# Side-chain swaps in a minibinder against a putative exported protein

The target is a putative exported protein from Enterobacterales.

Target sequence: MMKNVTMTLAALTLATLSFSSIAANLVDSAPVTQEKVGVITACTSSNSISSLQHEMNVKATRMGASSYRIVGAYGNNRLCGSAEIYK

Starting binder sequence: PTVDEVKAEMREIFDFIVEDGALEAAKTFVQTLMTIYAEEDTPFNRAILAHLEELLAEVEGLL

Structure prediction before any mutation:
């Protein structure tokens, strides 16, 4: 029986040792063959969706995710976002 | 990650959005995370949701 800590949407944060591989894929919907493993947040210094996507890609990849789905983007002069990550 | 680590990061991002002047967006940030953490009822998620409710009340007072 797994503890709730291992099964929760515990956020982010451990910079995992990144032996994963290939960059995580940005997806528009939750993948049916992958399991949600967490949530990440990131901010950029510019109001640019491509910069936010880059930061999300880097962070998701370092955490070993196969894909991520941006669930929101926020800001006026700078941009922050939230994404779900999957393996 | 621990509850405290997650709460600290959420506070940091929230403050960043508020400092940027995007109060409506800060509210949306909080509400989106509340929806995600409400998907499963665990002690970890309940602690995070309580923090998010505090942030929501804070931004609503700024609006």
């Amino acid at each position: 029986m797994m503890k709730n800590v291992t099964m929760t949407l515990a956020a982010l944060t451990l910079a995992t040792l990144s032996f994963s591989s290939i960059a995580a894929n940005l997806v528009d919907s939750a993948p049916v063959t992958q399991e949600k493993v967490g949530v990440i947040t990131a901010c950029t210094s510019s109001n640019s969706i491509s910069s936010l996507q880059h930061e999300m890609n880097v962070k998701a990849t370092r955490m070993g995710a196969s894909s991520y789905r941006i669930v929101g983007a926020y800001g006026n002069n700078r941009l922050c976002g939230s994404a779900e990550i999957y393996k | 990650p621990t509850v405290d680590e997650v709460k600290a990061e959420m506070r940091e991002i929230f403050d960043f959005i508020v400092e940027d002047g995007a109060l409506e967006a800060a509210k949306t940030f909080v509400q989106t995370l509340m929806t995600i953490y409400a998907e499963e009822d665990t002690p970890f998620n309940r602690a995070i949701l309580a923090h998010l409710e505090e942030l929501l009340a804070e931004v609503e007072g700024l609006l």

All structures and outcomes here are model predictions, and none has been tested by experiment.

## Mutant 1: I17L

Carrying I17L, the binder is predicted to hold the target about as well as the starting design does. The start has no reliable placement on the target, while the new leucine, in helix 1, only grazes target Y74 and C80. Such light contact may add too little to matter, and the swap is set aside.

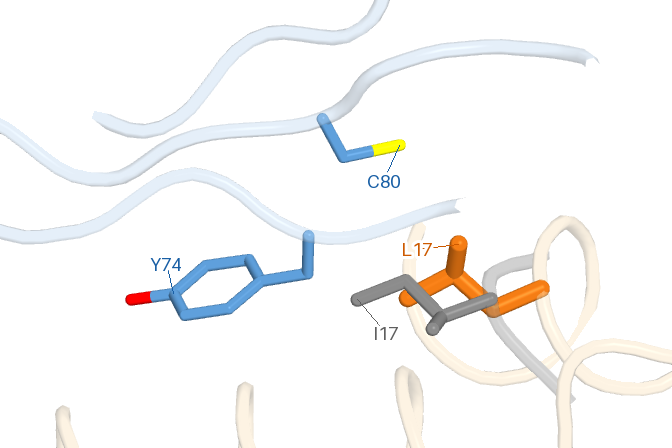
I17L beside target Y74 and C80, with the old side chain gray, the new one orange and target residues blue. Each close-up shows one of several predicted models, with close polar atoms joined by dashes; the text counts only contacts that most of the models share.

## Mutant 2: E9S/F44L

Summary for E9S/F44L: a predicted setback. Helix 1 loses a negative charge and helix 3 an aromatic ring. Neither version docks convincingly, so contacts cannot explain the loss or assign it to one swap. Both are dropped.

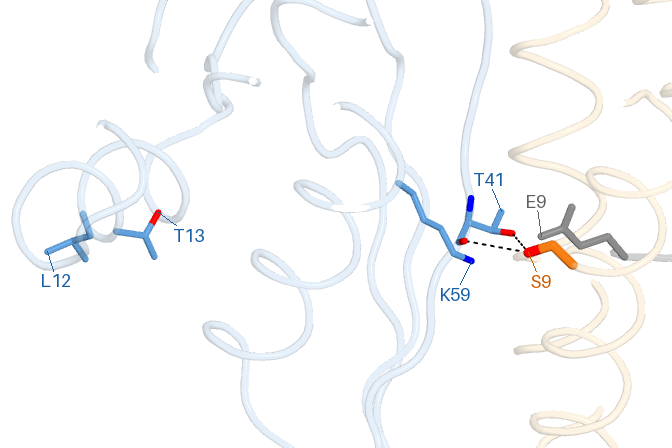
E9S with target L12, T13, T41 and K59.

## Mutant 3: F16E

With F16E in place, the modelled binder appears to match the best design so far. An acid replaces a hydrophobic ring in helix 1, but the binding mode stays uncertain, and the starting design stands.

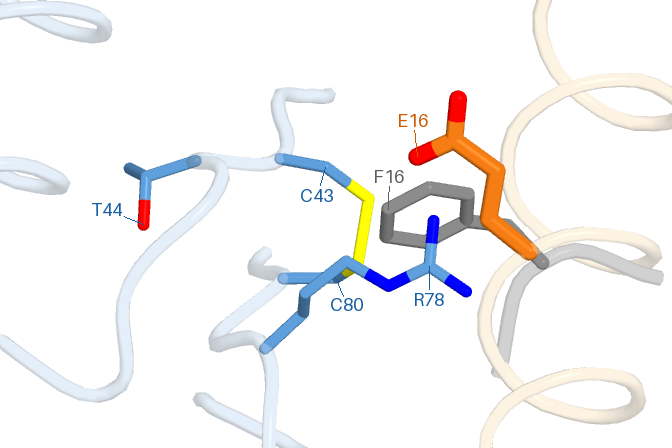
F16E with target C43, T44, R78 and C80.

## Mutant 4: Q31E

Mutant Q31E, modelled against the target: essentially no change in affinity. An amide in helix 2 becomes an acid of similar size, with no dependable contacts to compare. The swap is not kept.

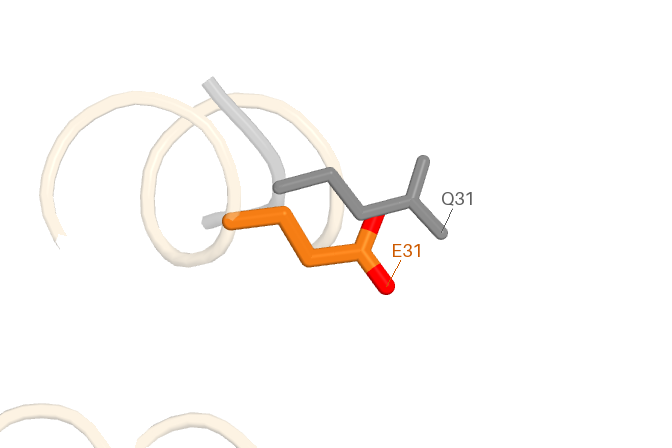
Q31E, with no target residue near enough to draw.

## Mutant 5: E40D

Under E40D, predicted affinity holds steady. This binder loop residue keeps its charge and loses one carbon. The aspartate finds no lasting partner on the target, which may be why it changes little, and glutamate stays.

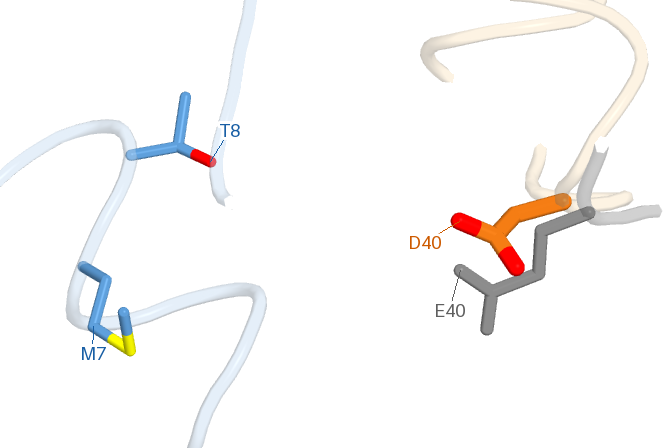
E40D with target M7 and T8.

## Mutant 6: F16M

The binder is altered by F16M, and its predicted grip stays much as it was. Flexible, nonpolar methionine settles the docking no better than glutamate at this helix 1 position. The start remains the best design so far.

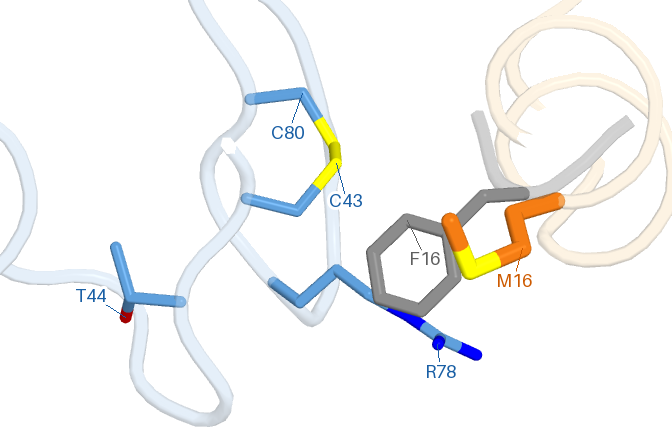
F16M with target C43, T44, R78 and C80.

## Mutant 7: I36L

Carrying I36L, the binder forms a stronger predicted interaction than the best design so far. It now has a well-defined placement. In helix 2, L36 rests against target strand residues V39, V71 and E84, and its backbone hydrogen-bonds to target K36.

Leucine branches farther from the backbone than isoleucine and generally suits helices better, so it may both fit this largely nonpolar patch and steady the helix. I36L is carried forward.

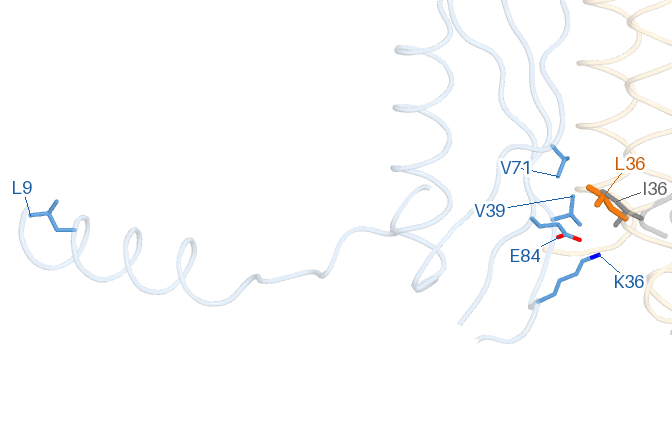
I36L with target L9, K36, V39, V71 and E84.

## Mutant 8: F29W

Summary for F29W: a computed setback. Binder F29, in helix 2, lies against target T41 and Y74, whereas the tryptophan mutant has no clear binding mode. The larger indole probably crowds a space that suits a phenyl ring. F29 stays.

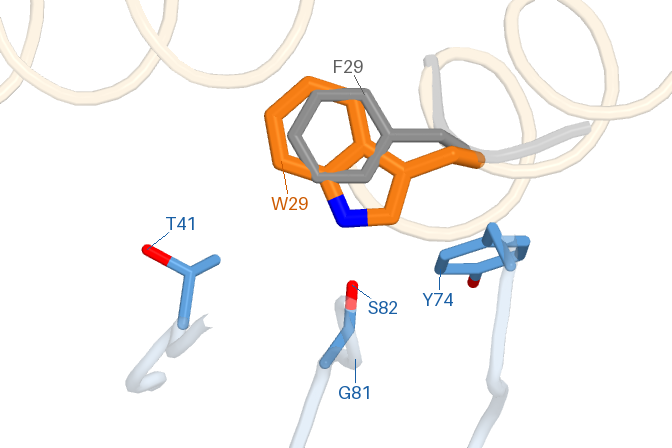
F29W overlaid on the earlier design's pose, with target T41, Y74, G81 and S82.

## Mutant 9: E9D

With E9D in place, the binder is predicted to underperform the best design so far. E9, in helix 1, forms a salt bridge with target K59, and with aspartate the docking becomes uncertain. Since the charge is unchanged, shorter reach is the likely problem. E9 is retained.

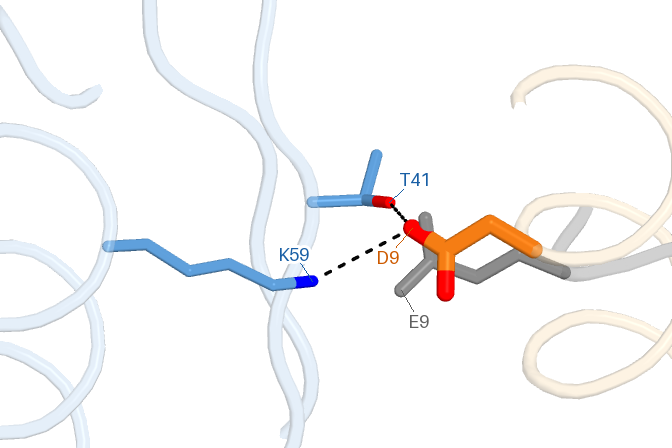
E9D with target T41 and K59.

## Mutant 10: T32F

Mutant T32F, modelled against the target: a large loss in affinity. In helix 2, T32 sits against target V71 and hydrogen-bonds to target Y74. Phenylalanine removes the hydroxyl and adds a ring that probably cannot fit between helix and strand. The binder loses its defined placement, and the swap is rejected.

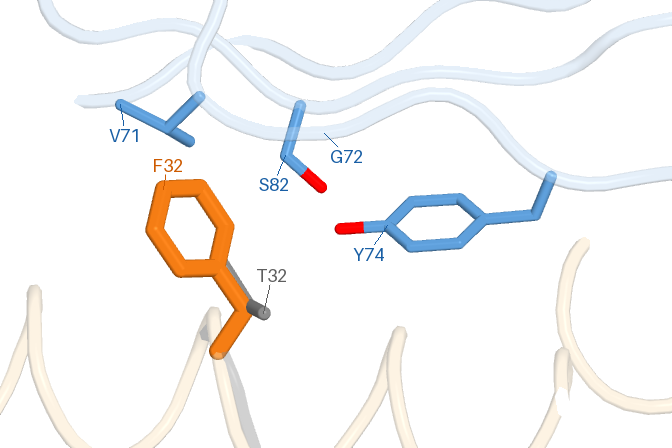
T32F overlaid on the earlier design's pose, with target V71, G72, Y74 and S82.

## Mutant 11: Q31E

Under Q31E, now on the I36L background, computed affinity holds steady. Neither side chain makes sustained contact with the target, suggesting that this helix 2 position lies outside the interface. Q31 stays.

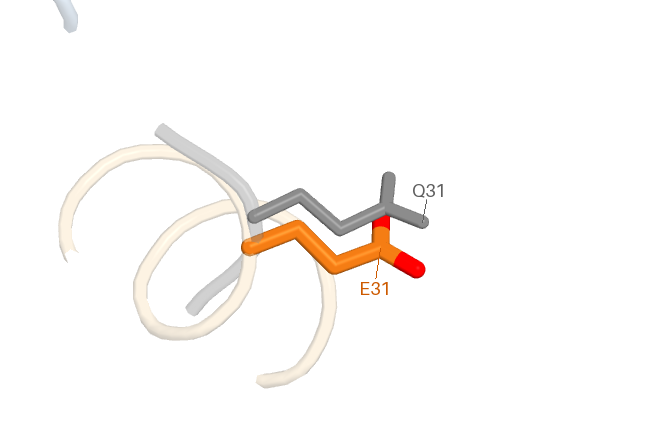
Q31E, with no target residue within drawing distance.

## Mutant 12: I17L

The binder is altered by I17L, this time alongside L36, and its predicted grip tightens. I17, in helix 1, presses against target Y74 and C80, while L17 only brushes target Y74 and G75. Binder D20 also loses its packing against target N76 and its hydrogen bond to that residue's backbone.

These thinner contacts do not explain the gain. The same swap is neutral in the starting design, so its value seems to depend on the background. I17L is carried forward.

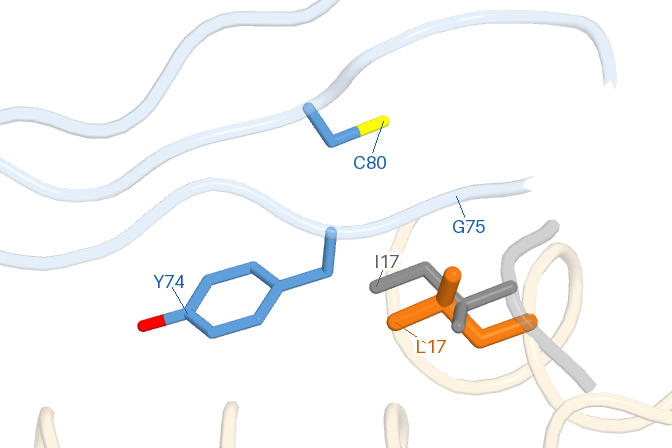
I17L with target Y74, G75 and C80.

## Mutant 13: T28E/Y37A

Carrying T28E/Y37A, the binder forms a far weaker predicted interaction than the best design so far. Both positions are in helix 2, where T28 meets target Y74 and Y37 covers target V39. The mutant no longer docks reliably.

A longer, charged side chain may sit poorly beside the target's ring, and alanine probably leaves the valine uncovered. Either swap or both could be responsible, and neither is kept.

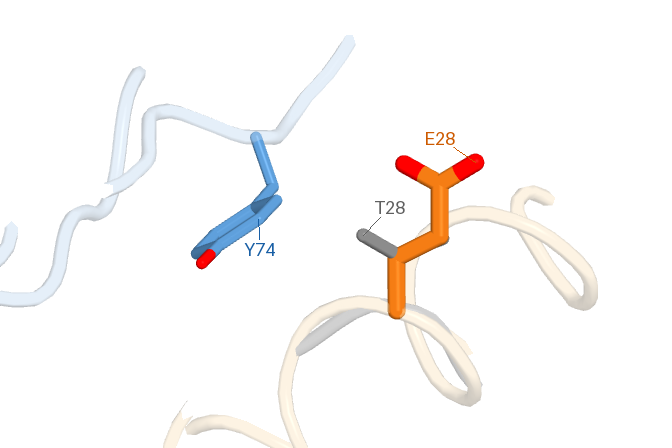
T28E overlaid on the earlier design's pose, with target Y74.

## Mutant 14: I13S/A25G

Summary for I13S/A25G: a large predicted improvement. In helix 1, I13 nestles against target C43 and C80, whereas S13 only skims them and target T41. In helix 2, position 25 stays in marginal contact with target Y74. Elsewhere, binder F16 gains packing against target C43, T44 and S45, and binder E9 loses a hydrogen bond to target T41.

Both swaps remove bulk, which may let the helices settle more favorably on the target's strands. Neither is tested alone, so the credit belongs to the pair, and both are carried forward.

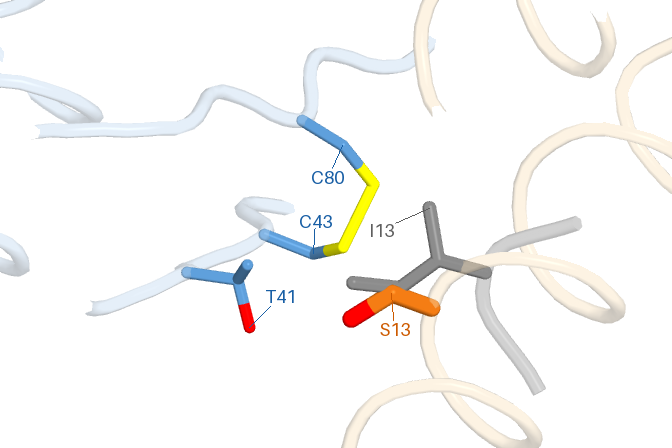
I13S with target T41, C43 and C80.

## Mutant 15: F16V

With F16V in place, the binder is predicted to outbind the best design so far. F16, in helix 1, spreads across target C43, T44, S45, R78 and C80, and its backbone hydrogen-bonds to R78. Valine keeps only the packing with C43, R78 and C80.

Binder D20 rearranges too. It gives up packing on target N76 and hydrogen bonds to the backbone of target N76 and N77, all present just before this swap. In exchange, it bonds to N76 through its own backbone and forms a salt bridge with target R78.

The smaller side chain may make room for that charge pair. The neutral F16E and F16M results come from a binder with no settled placement, so they say little about this arrangement. F16V is carried forward.

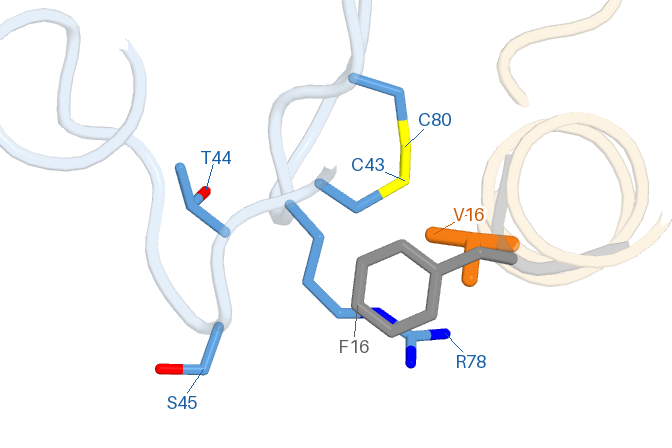
F16V with target C43, T44, S45, R78 and C80.

## Mutant 16: S13T

Mutant S13T, modelled against the target: no appreciable change in affinity. S13, in helix 1, now rests on target C80. Threonine extends that packing to target T41 and C43 and hydrogen-bonds to T41. Binder E9 also gains contact with target T41, and binder D20 with target N77.

Against this, hydrogen bonds from binder D20 to target N76 and from binder T32 to target Y74 disappear, as does the packing of binder L33 against target T41. The gains and losses plausibly cancel, and S13 stays.

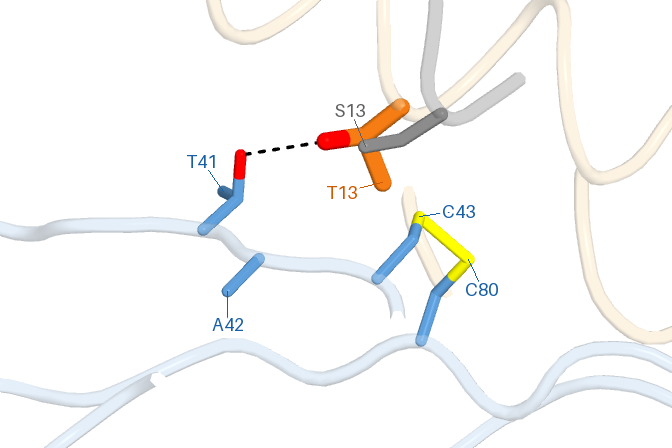
S13T with target T41, A42, C43 and C80.

## Mutant 17: T2S

Under T2S, expected affinity holds steady. Position 2 lies in the binder's N-terminal loop, where neither residue keeps contact with the target, so the missing methyl group probably matters little. T2 stays.

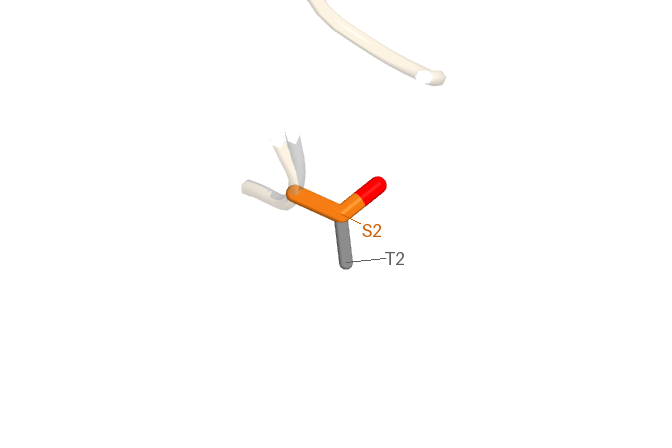
T2S, with the old binder overlaid on the new pose and no target residue near enough to draw.

## The resulting design

The overall best is mutant 15, which carries I13S/F16V/I17L/A25G/I36L. It is predicted to bind far better than the start, through a confidently modelled interface.

Final binder sequence: PTVDEVKAEMRESFDVLVEDGALEGAKTFVQTLMTLYAEEDTPFNRAILAHLEELLAEVEGLL

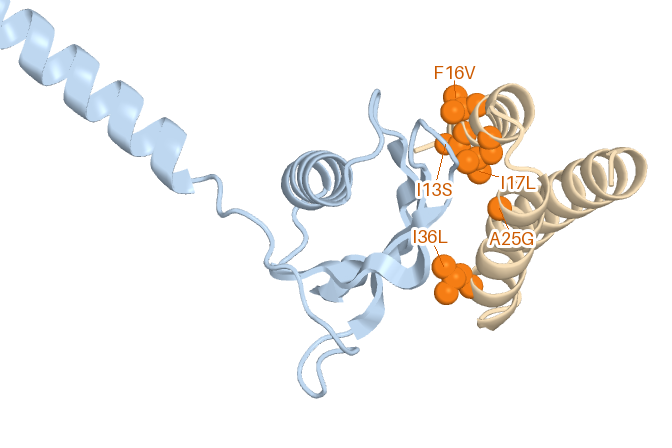
The whole final complex, with the target pale blue, the binder pale orange and side chains that differ from the start as orange spheres.

## What this target wants from a binder

Along binder helix 2, the predictions favor closely fitted, mostly nonpolar side chains. Leucine at 36 suits the patch around target V39 and V71, phenylalanine at 29 fits against target T41 and Y74, and threonine at 32 supplies both packing and a hydrogen bond. Binder T28, L33 and Y37 complete this face, though none is tested alone.

Along helix 1, they favor compact residues opposite target C43 and C80: valine at 16, and serine or threonine at 13, together with glycine at 25 in helix 2. Leucine at 17, beside target Y74 and C80, is preferred once L36 is present. Acidic binder residues meet the surrounding positive charges, with E9 reaching target K59, E19 and D20 pairing with target R78, and E39 in helix 2 with target K36.

The predictions disfavor larger aromatic side chains at binder positions 29 and 32, a shorter acid at 9, and the pairs T28E/Y37A and E9S/F44L. Conservative swaps at 2, 31 and 40, which make no lasting target contact, offer no predicted benefit.